Client: Which surface does this nanobody cover on its target, a plasmid stabilization protein from the Patescibacteria group?

Target: MSDAITKFITKLSKNERLVILGIIKKITSNNLTGLQIKKLVGSNDIFRVRKGKFRIIYRKTKTDCIVISVDRRSETTYRDY

Starting binder: QVQLQESGGGLVQAGGSLRLSCVASGRTDSDPLDVWFRQAPGKERKFVAAIDEGITVYAESVKGRFTISRDNAKNTVHLQMNSLKPEDTAVYYCHSAGDGGRNRYWGKGTQVTVSS

In silico complex, binder last:
Amino acid sequence: MSDAITKFITKLSKNERLVILGIIKKITSNNLTGLQIKKLVGSNDIFRVRKGKFRIIYRKTKTDCIVISVDRRSETTYRDY
Amino acid sequence: QVQLQESGGGLVQAGGSLRLSCVASGRTDSDPLDVWFRQAPGKERKFVAAIDEGITVYAESVKGRFTISRDNAKNTVHLQMNSLKPEDTAVYYCHSAGDGGRNRYWGKGTQVTVSS
Repeated sequence: MSDAITKFITKLSKNERLVILGIIKKITSNNLTGLQIKKLVGSNDIFRVRKGKFRIIYRKTKTDCIVISVDRRSETTYRDY
Repeated sequence: QVQLQESGGGLVQAGGSLRLSCVASGRTDSDPLDVWFRQAPGKERKFVAAIDEGITVYAESVKGRFTISRDNAKNTVHLQMNSLKPEDTAVYYCHSAGDGGRNRYWGKGTQVTVSS
């Protein structure tokens, strides 16, 4: 989890913060149960979790899942990372 | 006005342990998000661990070696650091954010040095 993700999370309401941290913990613990996940087009290792108005992007490596970004859903905009 | 004060840093040999503490004074908000960051010389500040109401998240480089915990009665966050490695050498900062993000605070940092 980067400094930028931490700054985003600190601006959320308490309830939103707990929800997002719970998802991040699931991702980084390789426990994806109950998550609404899609693989991003053109990628074998980049995935999106959707939760309400939030989008969490993560990369799956051989051994880890690494959270790349957290943001609010707006117009659908894909960025190659 | 909230002030954060880190303690527990120092010099330790590789394989050793340290326990960092971050005491918050003057806080009036409830149940903050607390985070440890670290910064090695010449490098970007990096996330180490976070805690919010018992939910904990760790950087992969420290998972299984470091444990974050919070003592609400004392307004104190701890970072237990075991199996320390030279790459853990950094200034460690605590960071605290209240609900809604309006009150975000940083400590001054405490130096951790791990010798081989």

Consultant: Mainly two helices near the target's N-terminus and the loop joining them, a surface mixing hydrophobic patches with lysines and arginine. Every structure and outcome here is computed, not measured. Numbering runs sequentially along each chain, without an antibody scheme.

Client: For the first round, does Leu33Glu/His95Gln reduce the binder's hold?

Consultant: Yes, the predicted hold is greatly reduced. Leu33 in the binder's CDR1 loop packs against target Thr10 and Arg17, while His95 in CDR3 grazes Thr10. The variant has no reliable pose. Burying a charge may be costly, but the pair doesn't separate the causes.

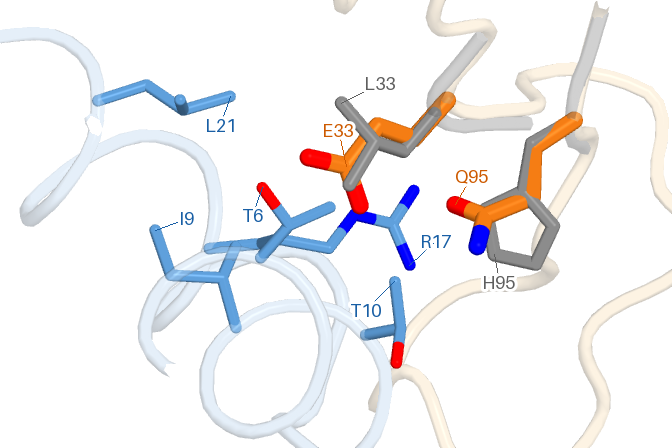
Leu33Glu/His95Gln laid onto the earlier pose near Thr10 and Arg17, with old side chains gray, new ones orange and target residues blue. These views use one predicted model apiece and draw its polar contacts as dashes; the text counts only contacts that most of the models share.

Client: How would Val57Thr/Arg104Asn change engagement?

Consultant: It sharply weakens predicted engagement. Val57 in CDR2 rests on target Ile24 and Lys25, and Arg104 in CDR3 brushes Thr10 and Lys11. No dependable pose emerges. Threonine's hydroxyl may suit that greasy spot poorly, though either replacement could be responsible.

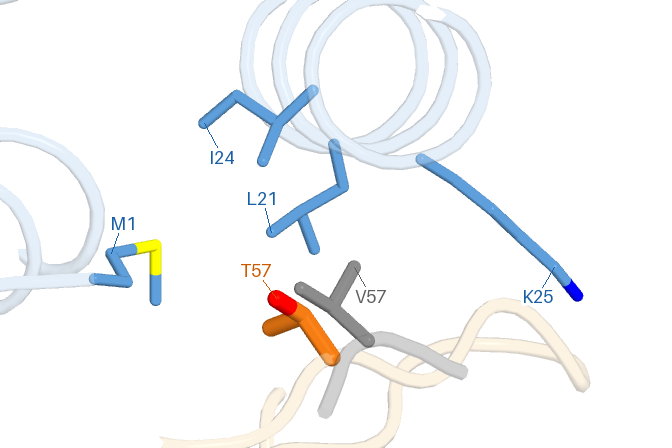
Val57Thr with target Leu21, Ile24 and Lys25.

Client: Assume Gly101Tyr is introduced. Is binding predicted to drop?

Consultant: Yes, steeply. This CDR3 glycine makes a backbone-to-backbone hydrogen bond with target Thr10, and with tyrosine the binder finds no convincing placement. Such a close approach may leave no room for a ring.

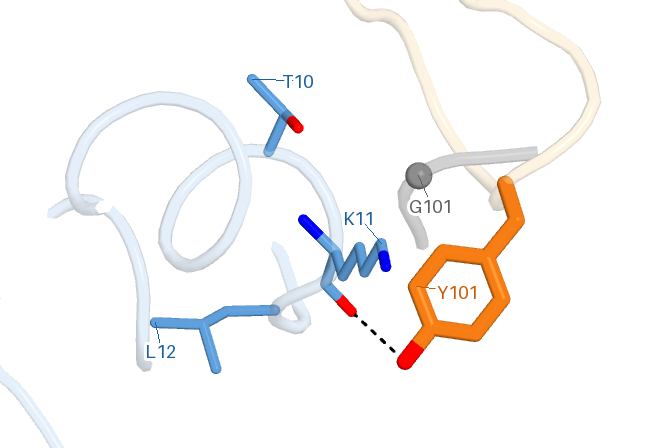
Gly101Tyr with target Thr10, Lys11 and Leu12.

Client: Does Thr56Trp/Gly98Thr loosen the hold?

Consultant: Yes, the modelled hold is looser. Thr56 in CDR2 hydrogen-bonds to target Lys25, and the backbone of Gly98 in CDR3 to Arg17. Both replacements add bulk, but the variant's pose is too uncertain to show which matters.

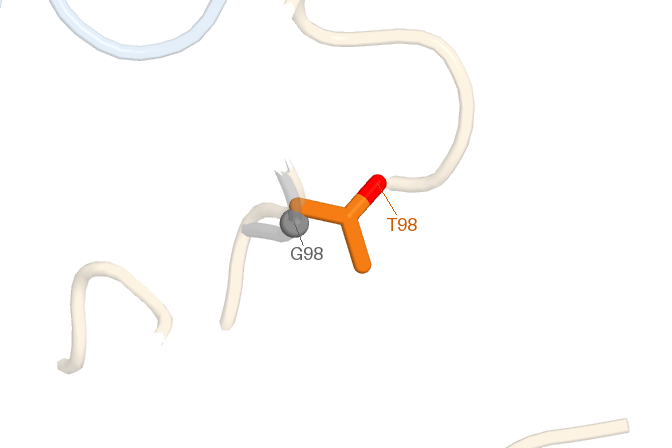
Gly98Thr, with no target residue close enough to draw.

Client: What does Gly100Asn do to engagement?

Consultant: Predicted engagement is about unchanged, so the starting design stays. Gly100 in CDR3 bonds backbone to backbone with target Leu12, whereas asparagine merely skims Thr10. That bond seems dispensable here.

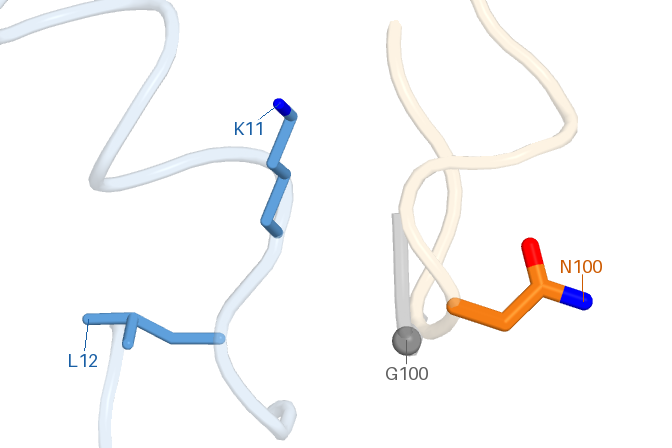
Gly100Asn with target Lys11 and Leu12.

Client: With Gly98Asn/Gly100Ser, should binding fall?

Consultant: Yes, it's predicted to fall. Both CDR3 positions keep their backbone bonds, to target Arg17 and Leu12 respectively, so the contacts don't explain the loss.

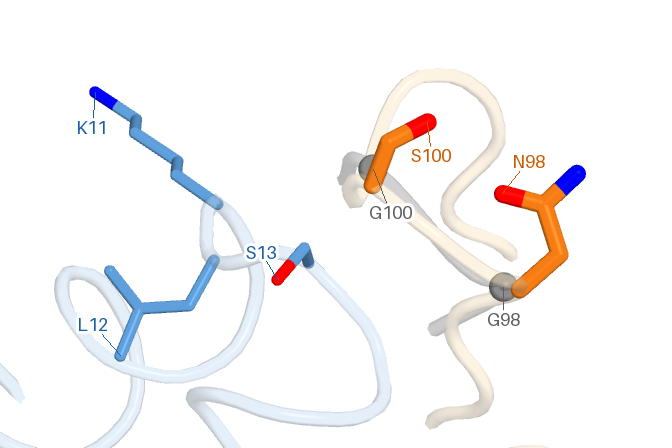
Gly98Asn/Gly100Ser with target Lys11, Leu12 and Ser13.

Client: Does His95Tyr reduce the hold?

Consultant: No, the computed hold is essentially unaffected. Tyrosine packs against target Thr10, which histidine only grazes. Another flat ring apparently fits, but brings no clear gain and isn't kept.

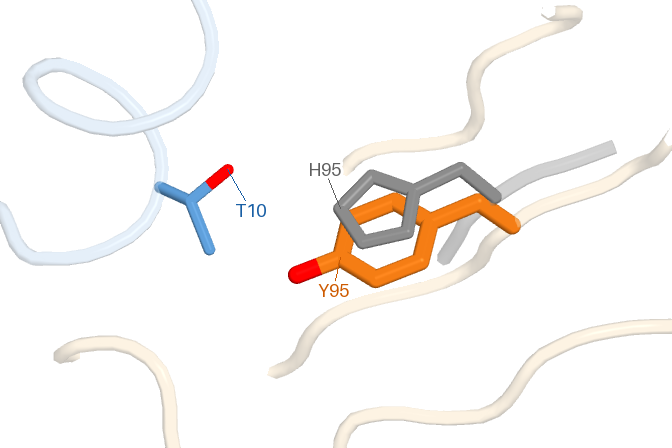
His95Tyr with target Thr10.

Client: How would Gly101Gln affect engagement?

Consultant: It greatly weakens predicted engagement. No trustworthy pose remains to support the backbone bond to target Thr10. Glutamine is slimmer and more flexible than tyrosine, so the trouble seems to go beyond rings.

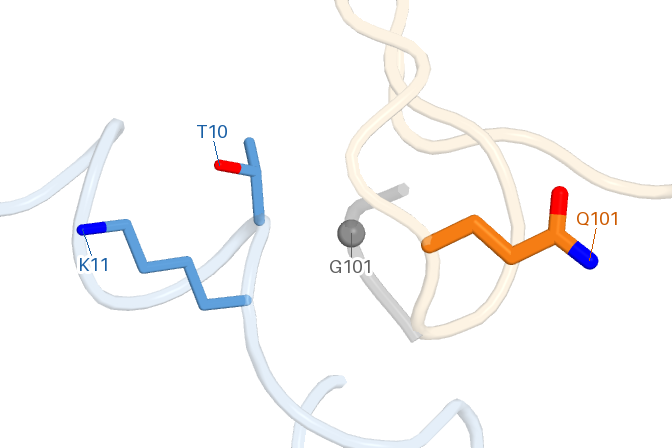
Gly101Gln with target Thr10 and Lys11.

Client: Suppose Gly101Glu goes in. Does binding drop?

Consultant: Yes, a large drop is predicted, again without a credible pose. A negative charge near target Lys11 doesn't rescue it. Aromatic, polar and acidic replacements all fare badly, suggesting that this position needs glycine's small size or backbone freedom.

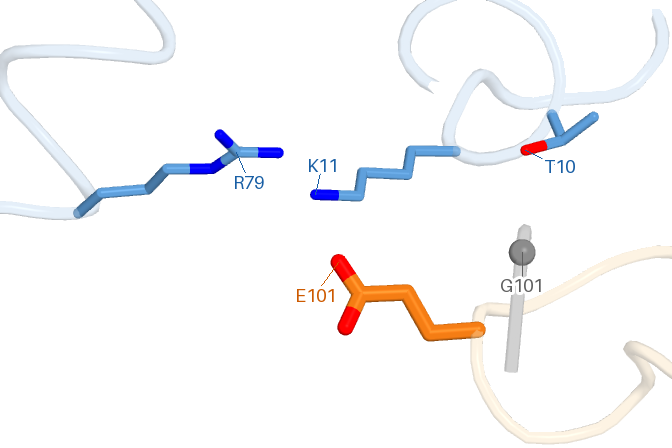
Gly101Glu with target Thr10, Lys11 and Arg79.

Client: Does Asp99Ser/Arg104Glu weaken the hold?

Consultant: No, the predicted hold becomes firmer, making this the best design so far. In CDR3, Ser99 keeps aspartate's packing on target Lys14 and its hydrogen bond to that residue's backbone. Glu104 brushes Thr10 and Lys11 as arginine does, and binder Ala97 leaves Thr10. Reversing a positive charge near Lys11 might help, but neither replacement can be credited alone. Both carry forward.

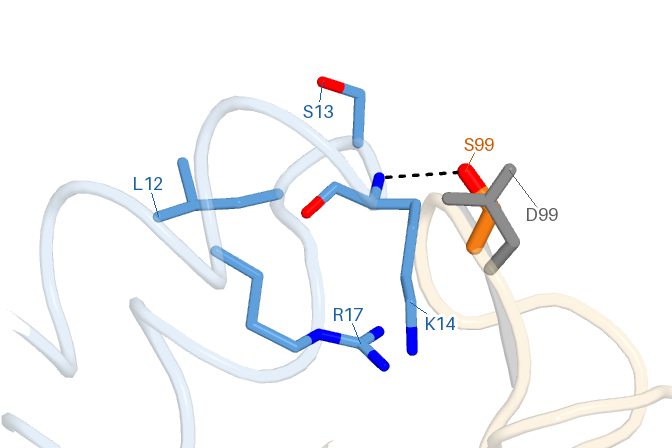
Asp99Ser with target Ser13, Lys14 and Arg17.

Client: On that design, how would Leu33Glu alone change engagement?

Consultant: It severely weakens modelled engagement. Leucine's packing on target Thr10 and Arg17 gives way to no reliable pose. Although glutamate could in principle pair with arginine, this spot seems to need a nonpolar side chain.

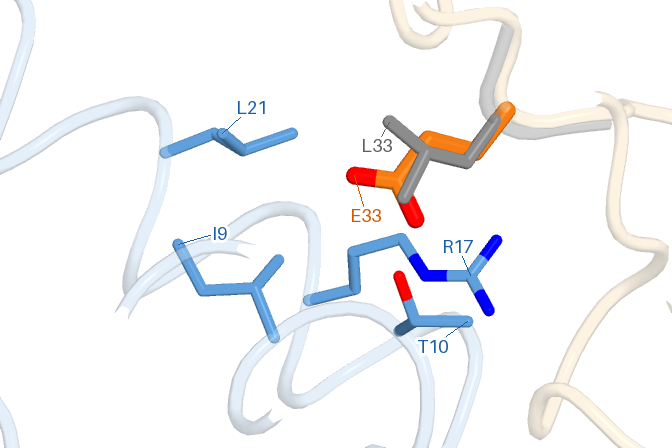
Leu33Glu laid onto the earlier pose, with target Ile9, Thr10, Arg17 and Leu21.

Client: Assume Leu33Phe instead. Is binding predicted to drop?

Consultant: No, it's predicted to rise. Phenylalanine keeps target Thr10 and Arg17 and also reaches Thr6, Ile9 and Leu21, while binder Asp52 loses touch with Leu21. The larger hydrophobic ring probably fills the space between the helices better. This becomes the best design so far, and Phe33 carries forward.

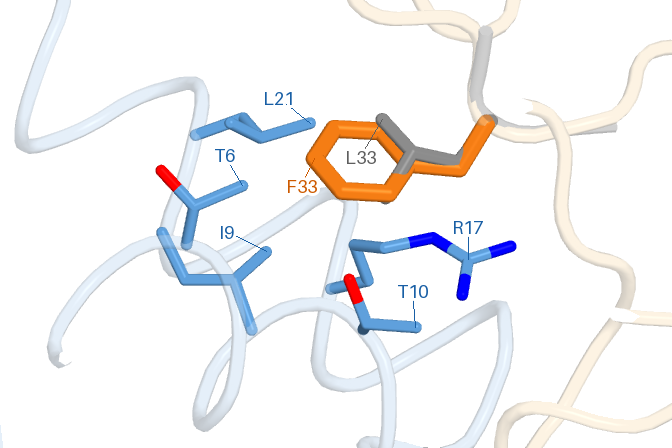
Leu33Phe with target Thr6, Ile9, Thr10, Arg17 and Leu21.

Client: Does Ser99Leu reduce the hold?

Consultant: Yes, the predicted hold is much reduced. Leucine still packs on target Lys14 but cannot hydrogen-bond to its backbone through the side chain. The binder's Asp31 and Asp52 contacts also shift, and Thr56 loses its bond to Lys25. Packing alone seems insufficient at position 99.

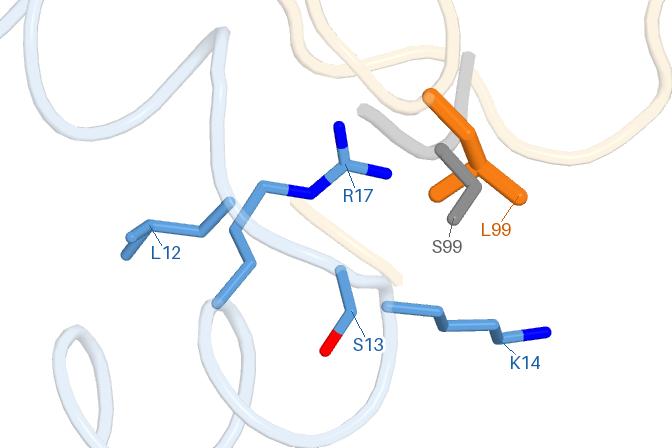
Ser99Leu with target Ser13, Lys14 and Arg17.

Client: How would Gly100Pro alter engagement?

Consultant: It weakens computed engagement. The backbone bond to target Leu12 goes, leaving no lasting contact, and binder Asp31 gains a salt bridge to Lys14 while Asp52 loses one. Since asparagine gives up the Leu12 bond harmlessly, proline's rigidity is the likelier problem.

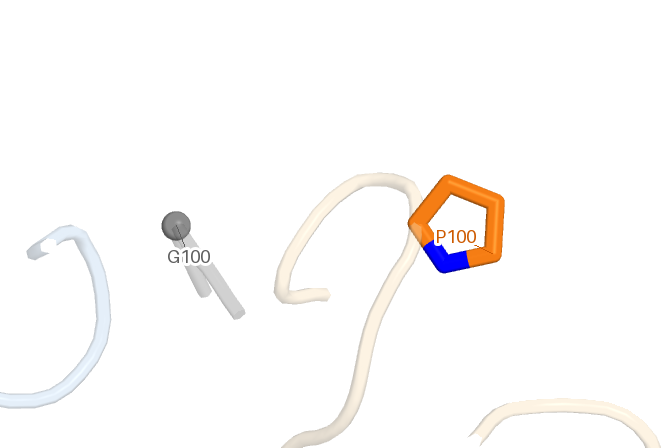
Gly100Pro, with the old binder laid onto the new pose and no target residue close enough to draw.

Client: If Ser99Gly is introduced, does binding decline?

Consultant: Yes, it's predicted to decline sharply. Glycine loses both the hydrogen bond and the packing at target Lys14, and binder Asp52 loses its salt bridge there. Aspartate and serine offer a side-chain oxygen that leucine and glycine lack, which plausibly anchors the loop.

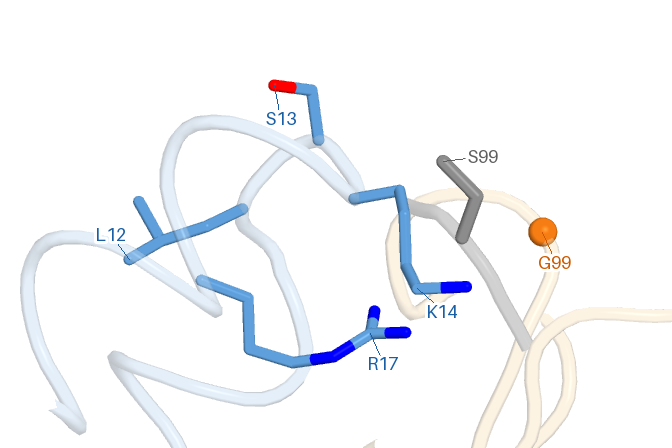
Ser99Gly with target Ser13, Lys14 and Arg17.

Client: Does His95Ile lessen the hold?

Consultant: Yes, the modelled hold is far weaker. His95 packs on target Thr10 in the best design so far, but isoleucine makes no stable contact. Binder Ala97 returns to Thr10, while Phe33 leaves Thr6. Given tyrosine's earlier result, a flat ring may fit here better than a branched chain.

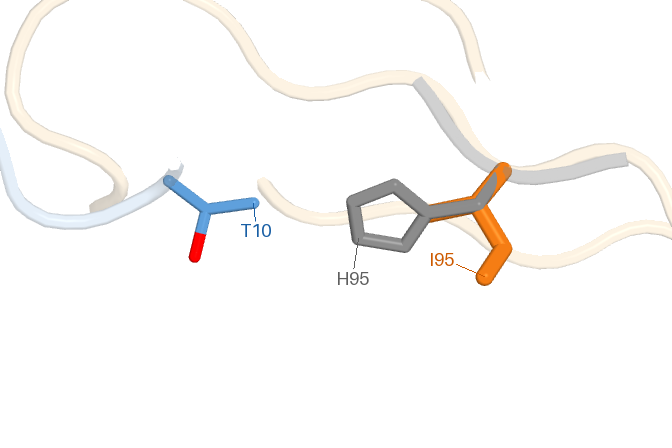
His95Ile with target Thr10.

Client: What would Gly100Ile/Glu104Ser do to engagement?

Consultant: It weakens predicted engagement. Isoleucine loses the bond to target Leu12, and neighboring binder Ser99 lets go of Lys14. Position 104 skims Thr10 either way. The branched side chain may distort CDR3, though the lost negative charge could also contribute.

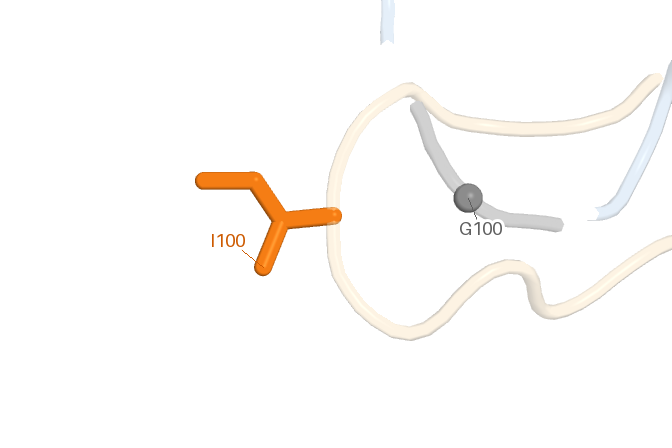
Gly100Ile, with the old binder laid onto the new pose and no target residue close enough to draw.

Client: Assume Asp31Tyr/Gly54Asp. Is binding expected to drop?

Consultant: No, it's expected to stay about level, and the pair isn't kept. Position 31 in CDR1 bonds to target Lys14 through its backbone, which tyrosine preserves. In CDR2, Asp54 just reaches Lys25, where glycine has no steady contact. Binder Thr56 loses its Lys25 bond and Phe33 its Thr6 contact, with little net effect.

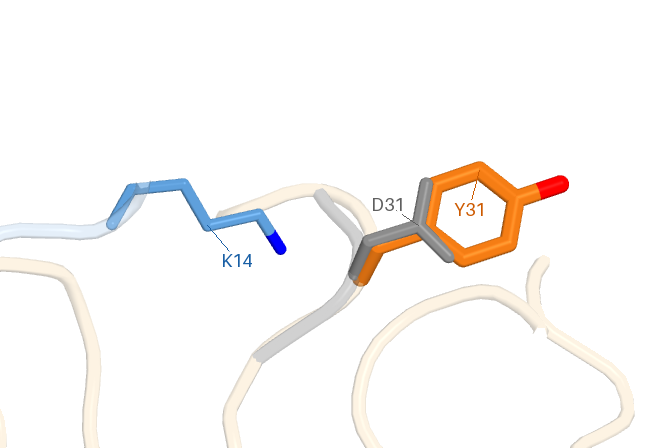
Asp31Tyr with target Lys14.

Client: Does Phe33His reduce the hold?

Consultant: Yes, the predicted hold is greatly reduced. Histidine keeps target Arg17 and Leu21 but loses Thr6, Ile9 and Thr10. The smaller, more polar ring apparently cannot span both helices.

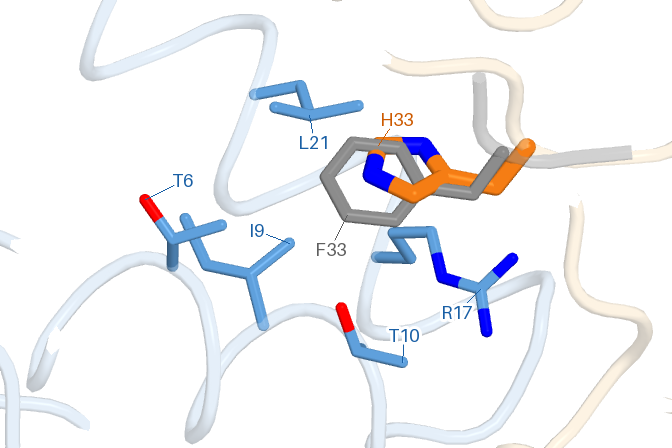
Phe33His with target Thr6, Ile9, Thr10, Arg17 and Leu21.

Client: Which design is best overall?

Consultant: The one carrying Leu33Phe/Asp99Ser/Arg104Glu. It is predicted to bind far better than the start, with a confidently modelled interface.

Final binder: QVQLQESGGGLVQAGGSLRLSCVASGRTDSDPFDVWFRQAPGKERKFVAAIDEGITVYAESVKGRFTISRDNAKNTVHLQMNSLKPEDTAVYYCHSAGSGGRNEYWGKGTQVTVSS

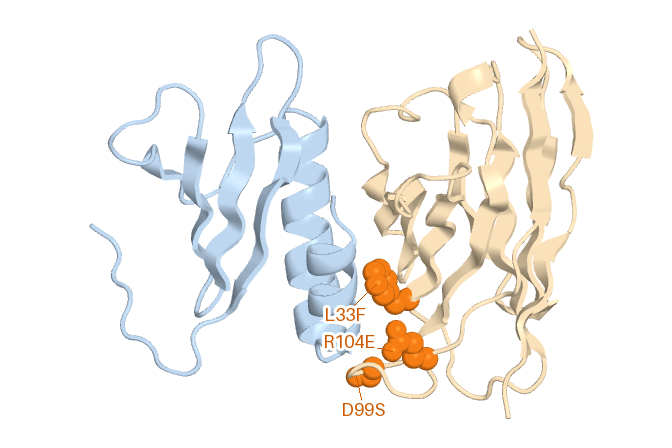
The final complex, target pale blue and binder pale orange, with side chains that differ from the start as orange spheres.

Client: So what does this target want from a binder?

Consultant: The predictions favor a large hydrophobic ring at binder position 33, spanning target Thr6, Ile9, Thr10, Arg17 and Leu21. In CDR3 they favor a flat ring at 95 against Thr10, a small hydrogen-bonding side chain at 99 for the Lys14 backbone, and glycine at 101. Glycine is also the safest choice at 98 and 100, although 100 tolerates asparagine. Glu104 is favored only as tested, alongside Ser99.

Around that core, the model has binder Asp52 and Glu53 pairing with target Lys14, Asp52 also with Arg17, and framework Arg45 with Asp3. Binder Ile55 and Val57 cover Leu18, Leu21, Ile24 and Lys25, and Val35 and Phe37 cover Thr6. None of these is tested alone.

The predictions argue against charged or polar replacements at 33, isoleucine at 95, leucine or glycine at 99, proline at 100, and adding a side chain at 101.